Student: The target is a YCII-related domain-containing protein from the Bacteroidota/Chlorobiota group: MKHFVVEIIYKASIEKISELRPVHREFLKKGYEKGLLLVSGPQTPQIGGIVIARAESMEEIAEYFSGDPYSTANAAHYQFIEFTPVSRQEFMNGWINDK

The starting binder is a nanobody: QVQLQESGGGLVQAGGSLRLSCAASGSFISILYNGWYRQAPGKQRELLASIIDHFKPRYADSVKDRFTISRDNAKNTVYLQINSLKPEDTAVYYCNSLVLLPNSRPFLYWGQGTQVTVSS

The two are predicted to dock like this:
């Protein structure tokens, strides 16, 4: 199991992003239900979003985000950062060590 | 910077075949993932085929017997062979790629799409 930060960087107006946000949130709900996503939210300042994710590969998480309404509407760019969680709060052990 | 260029779409009779191509431009790029998708009017974009691991392709059940994805690493080009076409295959076909540039993080890029129209 590998761990990622996914940075969503808006390239459409705030009005367009707000229009898409409800369907984007429904898309993320499916990722949470599949156990791919830990936590997500808008950046401050609101130039995009951050998602903490896990998958067997970066390609798997990129394929998942290919279905994001922000992606298919060409409203955002996606950067993928793999990292190794070496330090954590104990309650995160189930997330980090789960298969 | 990377650009993806789809080609090979067009009008074809039912039962026919097309070979779609998606070429990635750019110097010193690494292609980590290739996917082919389609979108019919009023429908959501759907995944058709992808290459995620050592050229081991994956296919949607609806197309697994008729479509074949392949990749030419020397040309940074991915292909989708689409056979036994039916009118319901009419859609805009899109490629995407997860691409790594030197001194950069991987980014997801989309092509602009190529129209496939299947007449009865």

Where do they meet?

Tutor: Every structure and outcome here is a computed prediction, untested by experiment. Numbering runs sequentially along each chain, not by an antibody scheme. The target offers a helical surface, including M58, E59, A62, E63 and S66, beside a strand running from H77 to I81. The binder's CDR1, CDR2 and framework face the helical part, while CDR3 reaches both and pairs with the strand through backbone hydrogen bonds.

Student: In CDR3, P106 rests on target M58 and bonds to the F80 backbone, while F107 lies against target Q79. Does P106L/F107Y make the binder bind better?

Tutor: No, it is predicted to bind worse. L106 keeps proline's contacts and Y107 adds a hydrogen bond to Q79. Binder R105 also bonds to Q79 but leaves target I81, which may offset the gains.

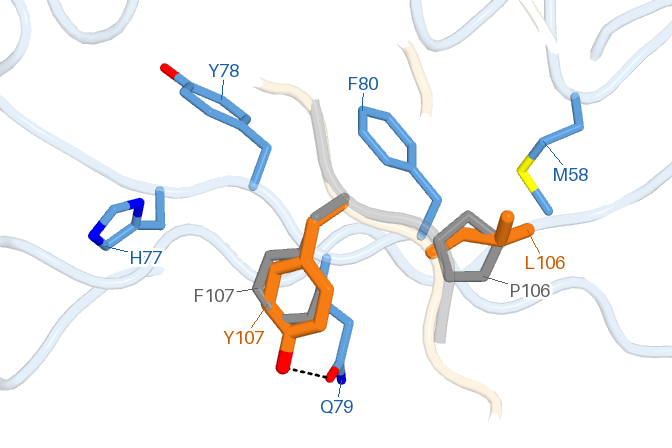
P106L/F107Y is shown near target M58, Q79 and F80, with old side chains gray, new ones orange and target residues blue. Each close-up shows one of several predicted models, with close polar atoms joined by dashes; only those that persist from model to model count as bonds in the text.

Student: I52 in CDR2 touches target E59, and F107 touches Q79. Does I52T/F107P give the target a stronger partner than the starting design?

Tutor: No, a far weaker one is predicted, with no reliable placement on the target. Proline may distort the strand-pairing stretch of CDR3, though the smaller threonine could also contribute.

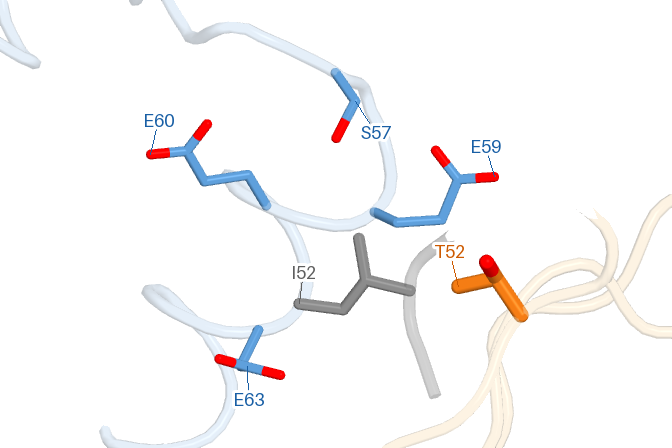
I52T is shown near target E59 and E63.

Student: Y33 in CDR1 lies against target E59 and E63, hydrogen-bonding to the latter, and I52 touches E59. Would Y33T/I52L be a step backward?

Tutor: Yes, predicted binding worsens greatly. L52 reaches both glutamates, but T33 touches only E59, and binder Y37 loses its bond to target S66. Threonine is probably too short to serve E63, although both swaps remain suspects.

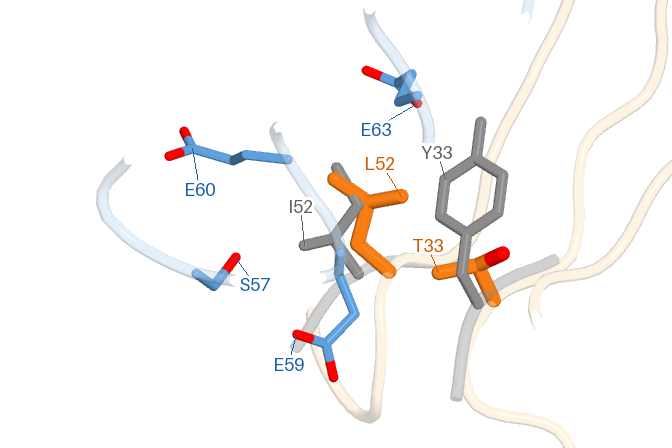
Y33T/I52L is shown near target E59 and E63.

Student: Is P106G, which removes the ring resting on target M58, an improvement?

Tutor: Yes, a predicted improvement, and it becomes the best design so far. G106 gives up M58 but keeps the backbone bond to F80. Binder L32 now meets target E59, and R105 bonds to Q79. Glycine's flexibility may let the loop settle better against the strand.

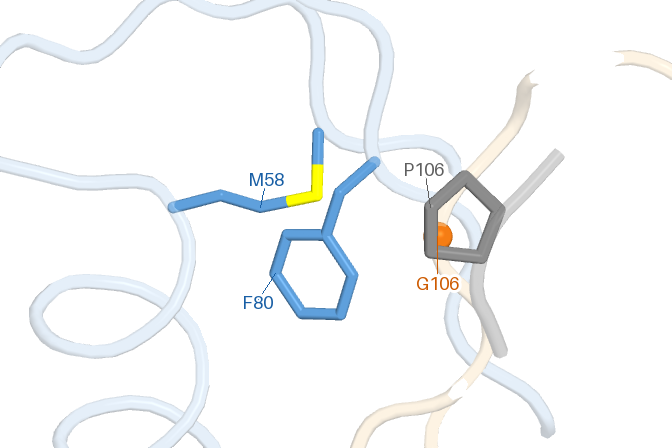
P106G is shown near target M58 and F80.

Student: Now L32 touches target E59, N96 in CDR3 hydrogen-bonds to S66, and F107 covers H77 and Q79. How does predicted affinity change with L32Y/N96K/F107S?

Tutor: It falls sharply, and no dependable complex emerges. Lysine may be too long for asparagine's spot, and serine offers the strand little surface, but the three swaps cannot be separated.

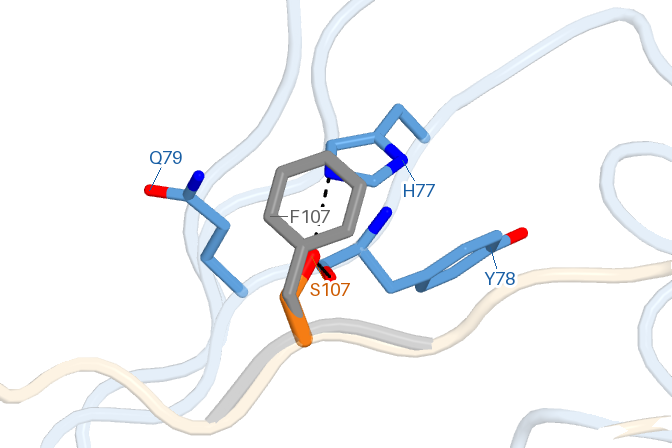
F107S is shown near target H77, Y78 and Q79.

Student: In CDR3, L98 nestles among target M58, E59, A62 and F80, N103 grazes Q79, and L108 bonds to the Y78 backbone. Is L98F/N103Q/L108Y worse than the best design so far?

Tutor: Yes, far worse in the prediction, which leaves its position uncertain. Two aromatic rings replacing leucines could crowd the space between helix and strand.

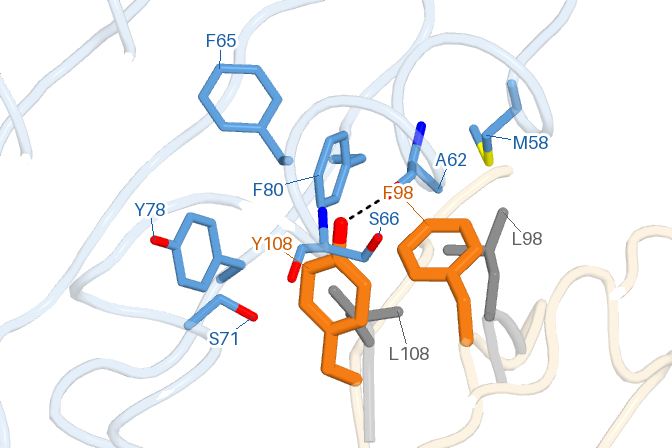
L98F and L108Y are shown near target M58, A62, Y78 and F80.

Student: Does L98F/N103A, changing the same nestled leucine and grazing asparagine, raise binding?

Tutor: No, predicted binding drops steeply, again without a trustworthy arrangement. Since N103 hardly meets the target, the bulk of F98 is the likelier cause.

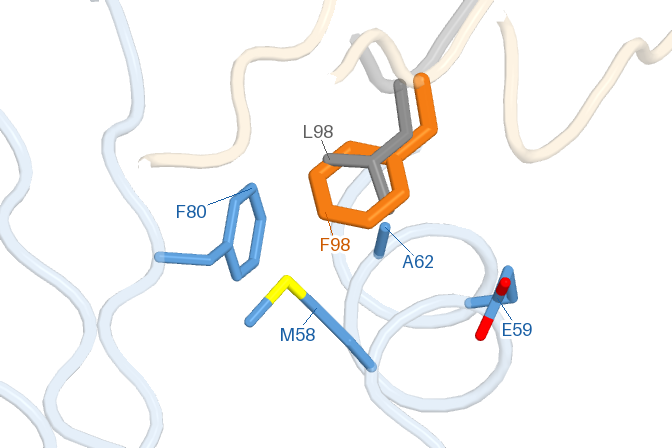
L98F is shown near target M58, E59, A62 and F80.

Student: Does I52L/L98I make a stronger partner? It exchanges isomers at the E59 contact and in the pocket by target A62.

Tutor: No, a much weaker one is expected, and the binder finds no convincing fit. Isoleucine branches closer to the backbone and may suit that pocket poorly. However, I52L also appeared in an earlier losing mutant.

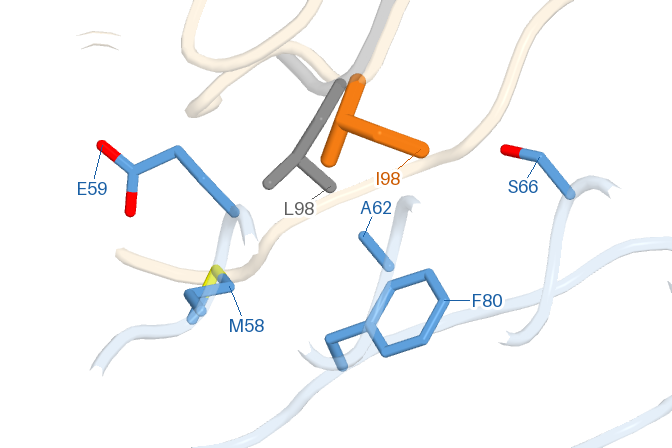
L98I is shown near target M58, A62 and F80.

Student: R58 in CDR2 forms a salt bridge with target E63, while V99 in CDR3 has no lasting contact. Would R58K/V99A be a step backward?

Tutor: No, the prediction is more like standing still, so neither swap is kept. Neither K58 nor A99 holds on to the target, suggesting that this salt bridge is dispensable here.

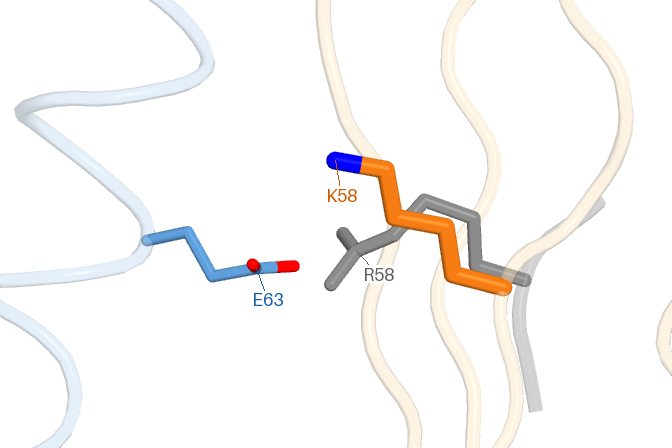
R58K is shown near target E63.

Student: Y33 touches target E59 and bonds to E63, H54 in CDR2 has no lasting contact, and F107 covers H77 and Q79. Is Y33R/H54S/F107D an improvement?

Tutor: Yes, a predicted improvement, and all three carry forward. R33 forms a salt bridge with E63, D107 hydrogen-bonds to H77 and Q79, and S54 stays clear. Binder L108 and Y109 also engage H77, while S50 loses its bond to E63. A positive charge by the glutamates and an acceptor by the polar strand both make sense, but neither is tested alone.

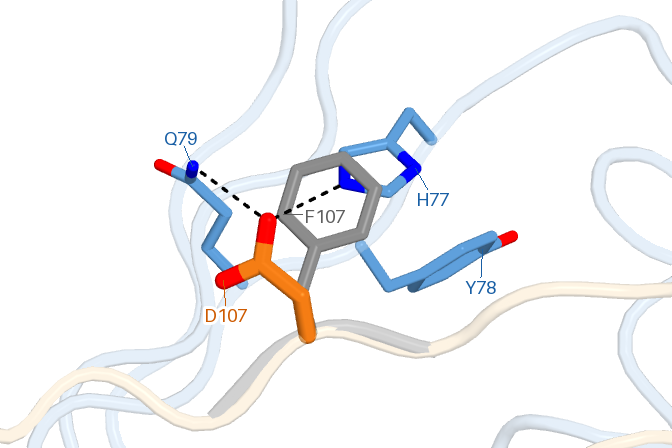
F107D is shown near target H77, Y78 and Q79.

Student: What happens to predicted affinity with L98A, at the leucine among target M58, E59, A62 and F80?

Tutor: It falls a long way. A98 only brushes A62, and contacts shift elsewhere, with binder Y37 and L47 losing their packing on the helix. This lone swap shows that the position matters, probably because leucine fills a largely hydrophobic pocket.

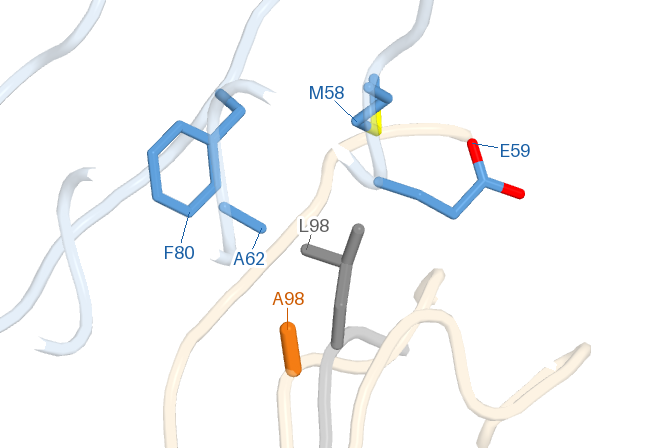
L98A is shown near target M58, E59, A62 and F80.

Student: S50 in CDR2 now just grazes target E63, and L98 sits in that pocket. Is S50N/L98M worse?

Tutor: Yes, it is predicted to be much worse. N50 bonds to E63, and M98 touches M58, A62 and F80, but misses E59. Binder L108 loses its bond to H77. Flexible methionine may fit less snugly, though N50 could share the blame.

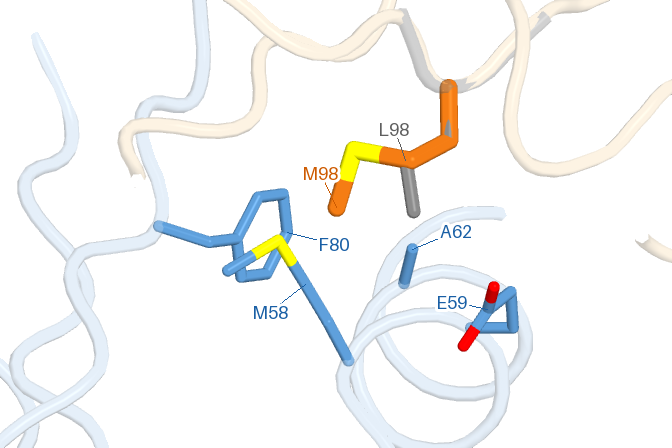
L98M is shown near target M58, A62 and F80.

Student: R33 pairs with target E63, N96 bonds to S66, and S104 in CDR3 brushes F80. Does R33K/N96Y/S104I bind better?

Tutor: No, computed binding is far worse. K33 keeps the salt bridge and I104 loses touch. Y96 lies against S66 but hydrogen-bonds to E63 instead, as does binder S50. Losing the S66 bond may matter, but the contacts do not clearly explain so large a drop.

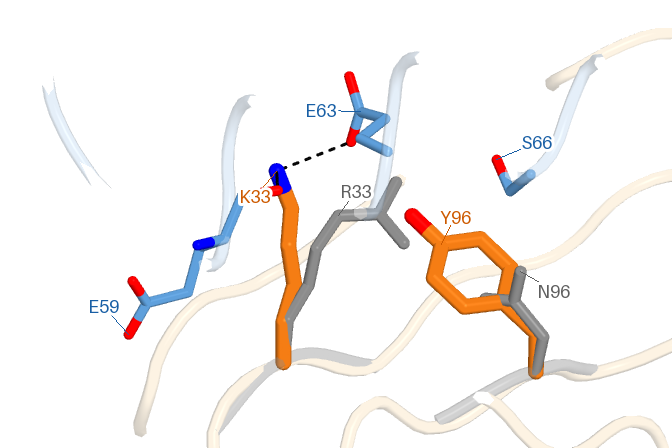
R33K/N96Y is shown near target E59, E63 and S66.

Student: L108 uses its backbone to bond with target H77 and Y78. Does L108F give a stronger partner?

Tutor: No, a weaker one is predicted. The ring touches target A62, F65, S66, S71, Y78 and F80, yet both backbone bonds disappear, along with binder N96's bond to S66. Accommodating it probably pulls the loop off the strand, at a cost the packing cannot repay.

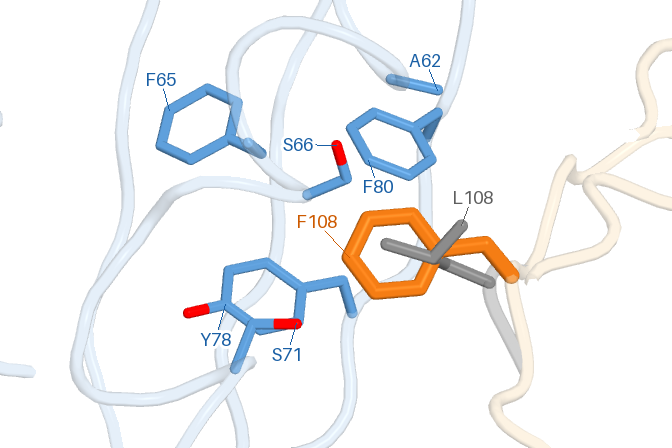
L108F is shown near target A62, F65, S66, S71, Y78 and F80.

Student: G106 bonds to the target F80 backbone, and Y109 in CDR3 leans on H77. Would G106T/Y109A be a step backward?

Tutor: Yes, a large one in the prediction. T106 touches M58 and still bonds to F80, but A109 leaves H77, and binder L108 loses its bonds to H77 and Y78. Either swap could be loosening the strand pairing.

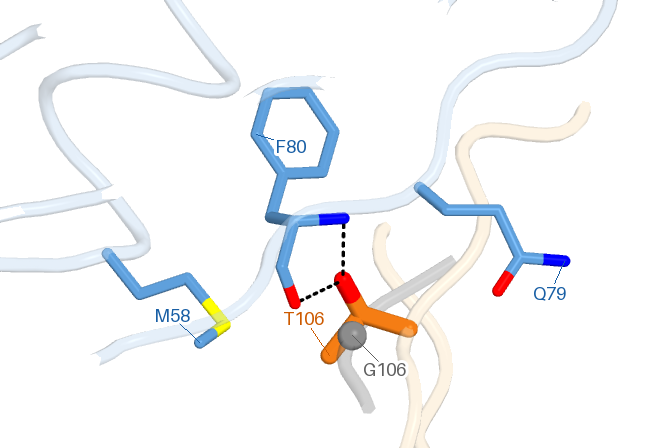
G106T is shown near target M58, Q79 and F80.

Student: N96 bonds to target S66, L98 occupies the pocket, and L108 bonds to H77 and Y78. Is N96R/L98F/L108F an improvement?

Tutor: No, it is a big predicted step backward, with no credible docking. All three side chains grow, plausibly overfilling the interface, and L108F was already unfavorable alone.

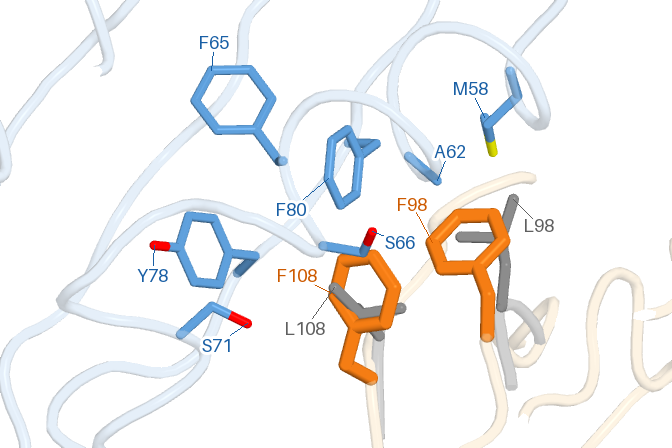
L98F and L108F are shown near target M58, A62, Y78 and F80.

Student: S104 brushes target F80, and Y109 leans on H77. How does S104G/Y109I change predicted affinity?

Tutor: It rises, making this the best design so far. G104 has no lasting contact and I109 only skims H77. Binder L108 now packs against Y78 but loses its H77 bond, and D107 keeps its hydrogen bonds while shedding its packing. The contacts hardly explain the gain; perhaps the loop sits more comfortably.

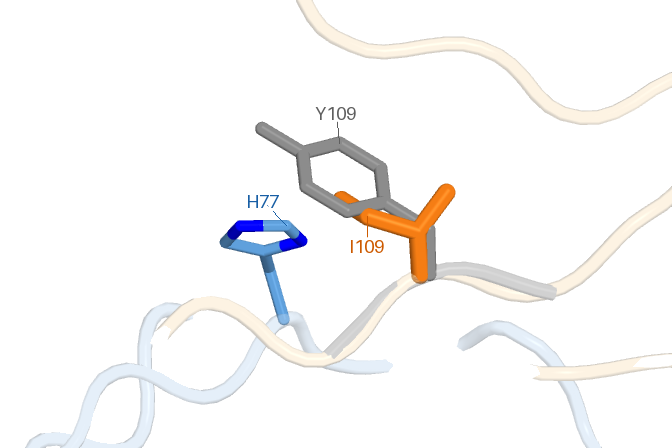
Y109I is shown near target H77.

Student: L32 touches target E59, D107 bonds to H77 and Q79, and L108 both packs against and bonds to Y78. Is L32E/D107N/L108N worse?

Tutor: Yes, far worse by prediction. E32 puts a negative charge beside E59, and N107 no longer bonds to H77. N108 keeps the Y78 bond and adds one to the A62 backbone, but brings a polar group against F80. Binder Y37 replaces N96 in bonding to S66. Charge repulsion is one plausible cost among several.

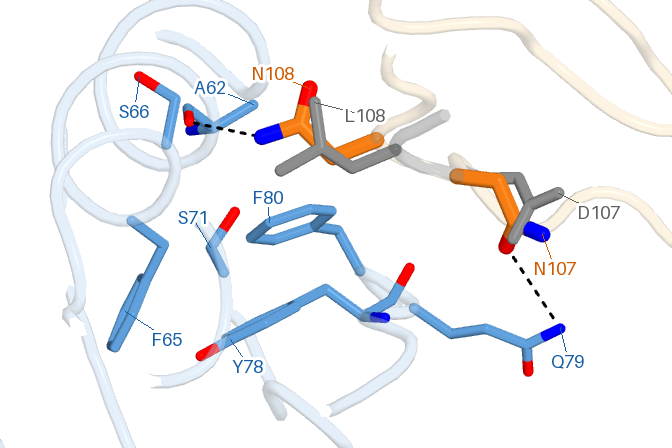
D107N and L108N are shown near target A62, Y78, Q79 and F80.

Student: L101 in CDR3 only skims target Q79. Does L101P improve binding?

Tutor: No, predicted binding is worse. P101 loses that touch, while binder D107 regains packing on H77. Such small changes explain little, so proline may be constraining the loop unfavorably.

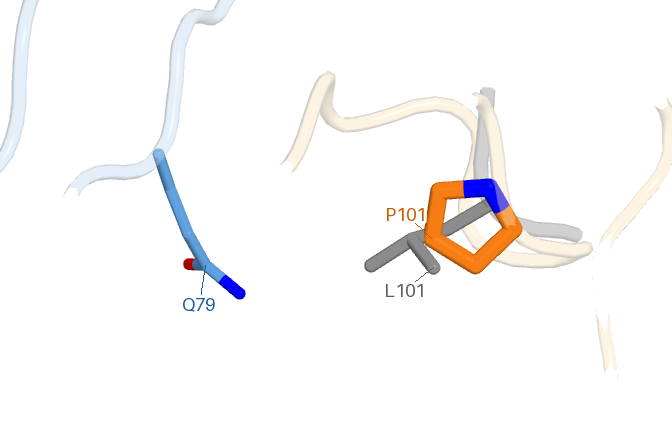
L101P is shown near target Q79.

Student: Which design is best overall?

Tutor: The one carrying Y33R/H54S/S104G/P106G/F107D/Y109I, predicted to bind far better than the start, with a confidently modelled interface: QVQLQESGGGLVQAGGSLRLSCAASGSFISILRNGWYRQAPGKQRELLASIIDSFKPRYADSVKDRFTISRDNAKNTVYLQINSLKPEDTAVYYCNSLVLLPNGRGDLIWGQGTQVTVSS

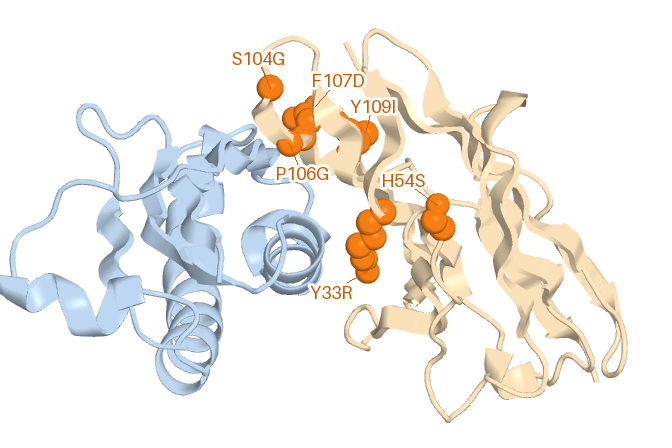
The whole final complex is shown with the target pale blue, the binder pale orange and side chains differing from the start as orange spheres.

Student: So what does this target want from a binder?

Tutor: The predictions favor leucine at binder position 98, against target M58, A62 and F80; every mutant replacing it fares far worse. They also favor CDR3 pairing with the target strand, with glycine at 106 bonding to F80 and leucine at 108 bonding to Y78. Alongside, D107 accepts hydrogen bonds from H77 and Q79, while R105 forms a salt bridge with target E7 and contacts Q79 and I81.

On the helical surface, the favored design has positively charged R33 by target E59 and E63, aliphatic L32 and I52 against E59, and compact, polar N96 bonding to S66. Framework residues Y37, R45, L47 and W110 complete the contact, though none is varied.

The predictions discourage extra bulk at 96, 98 and 108, shrinking 98, proline at 101 or 107, and an acid facing target E59, although several of these warnings rest on combined swaps. Above all, they favor preserving the pocket fit and backbone pairing over simply adding contacts.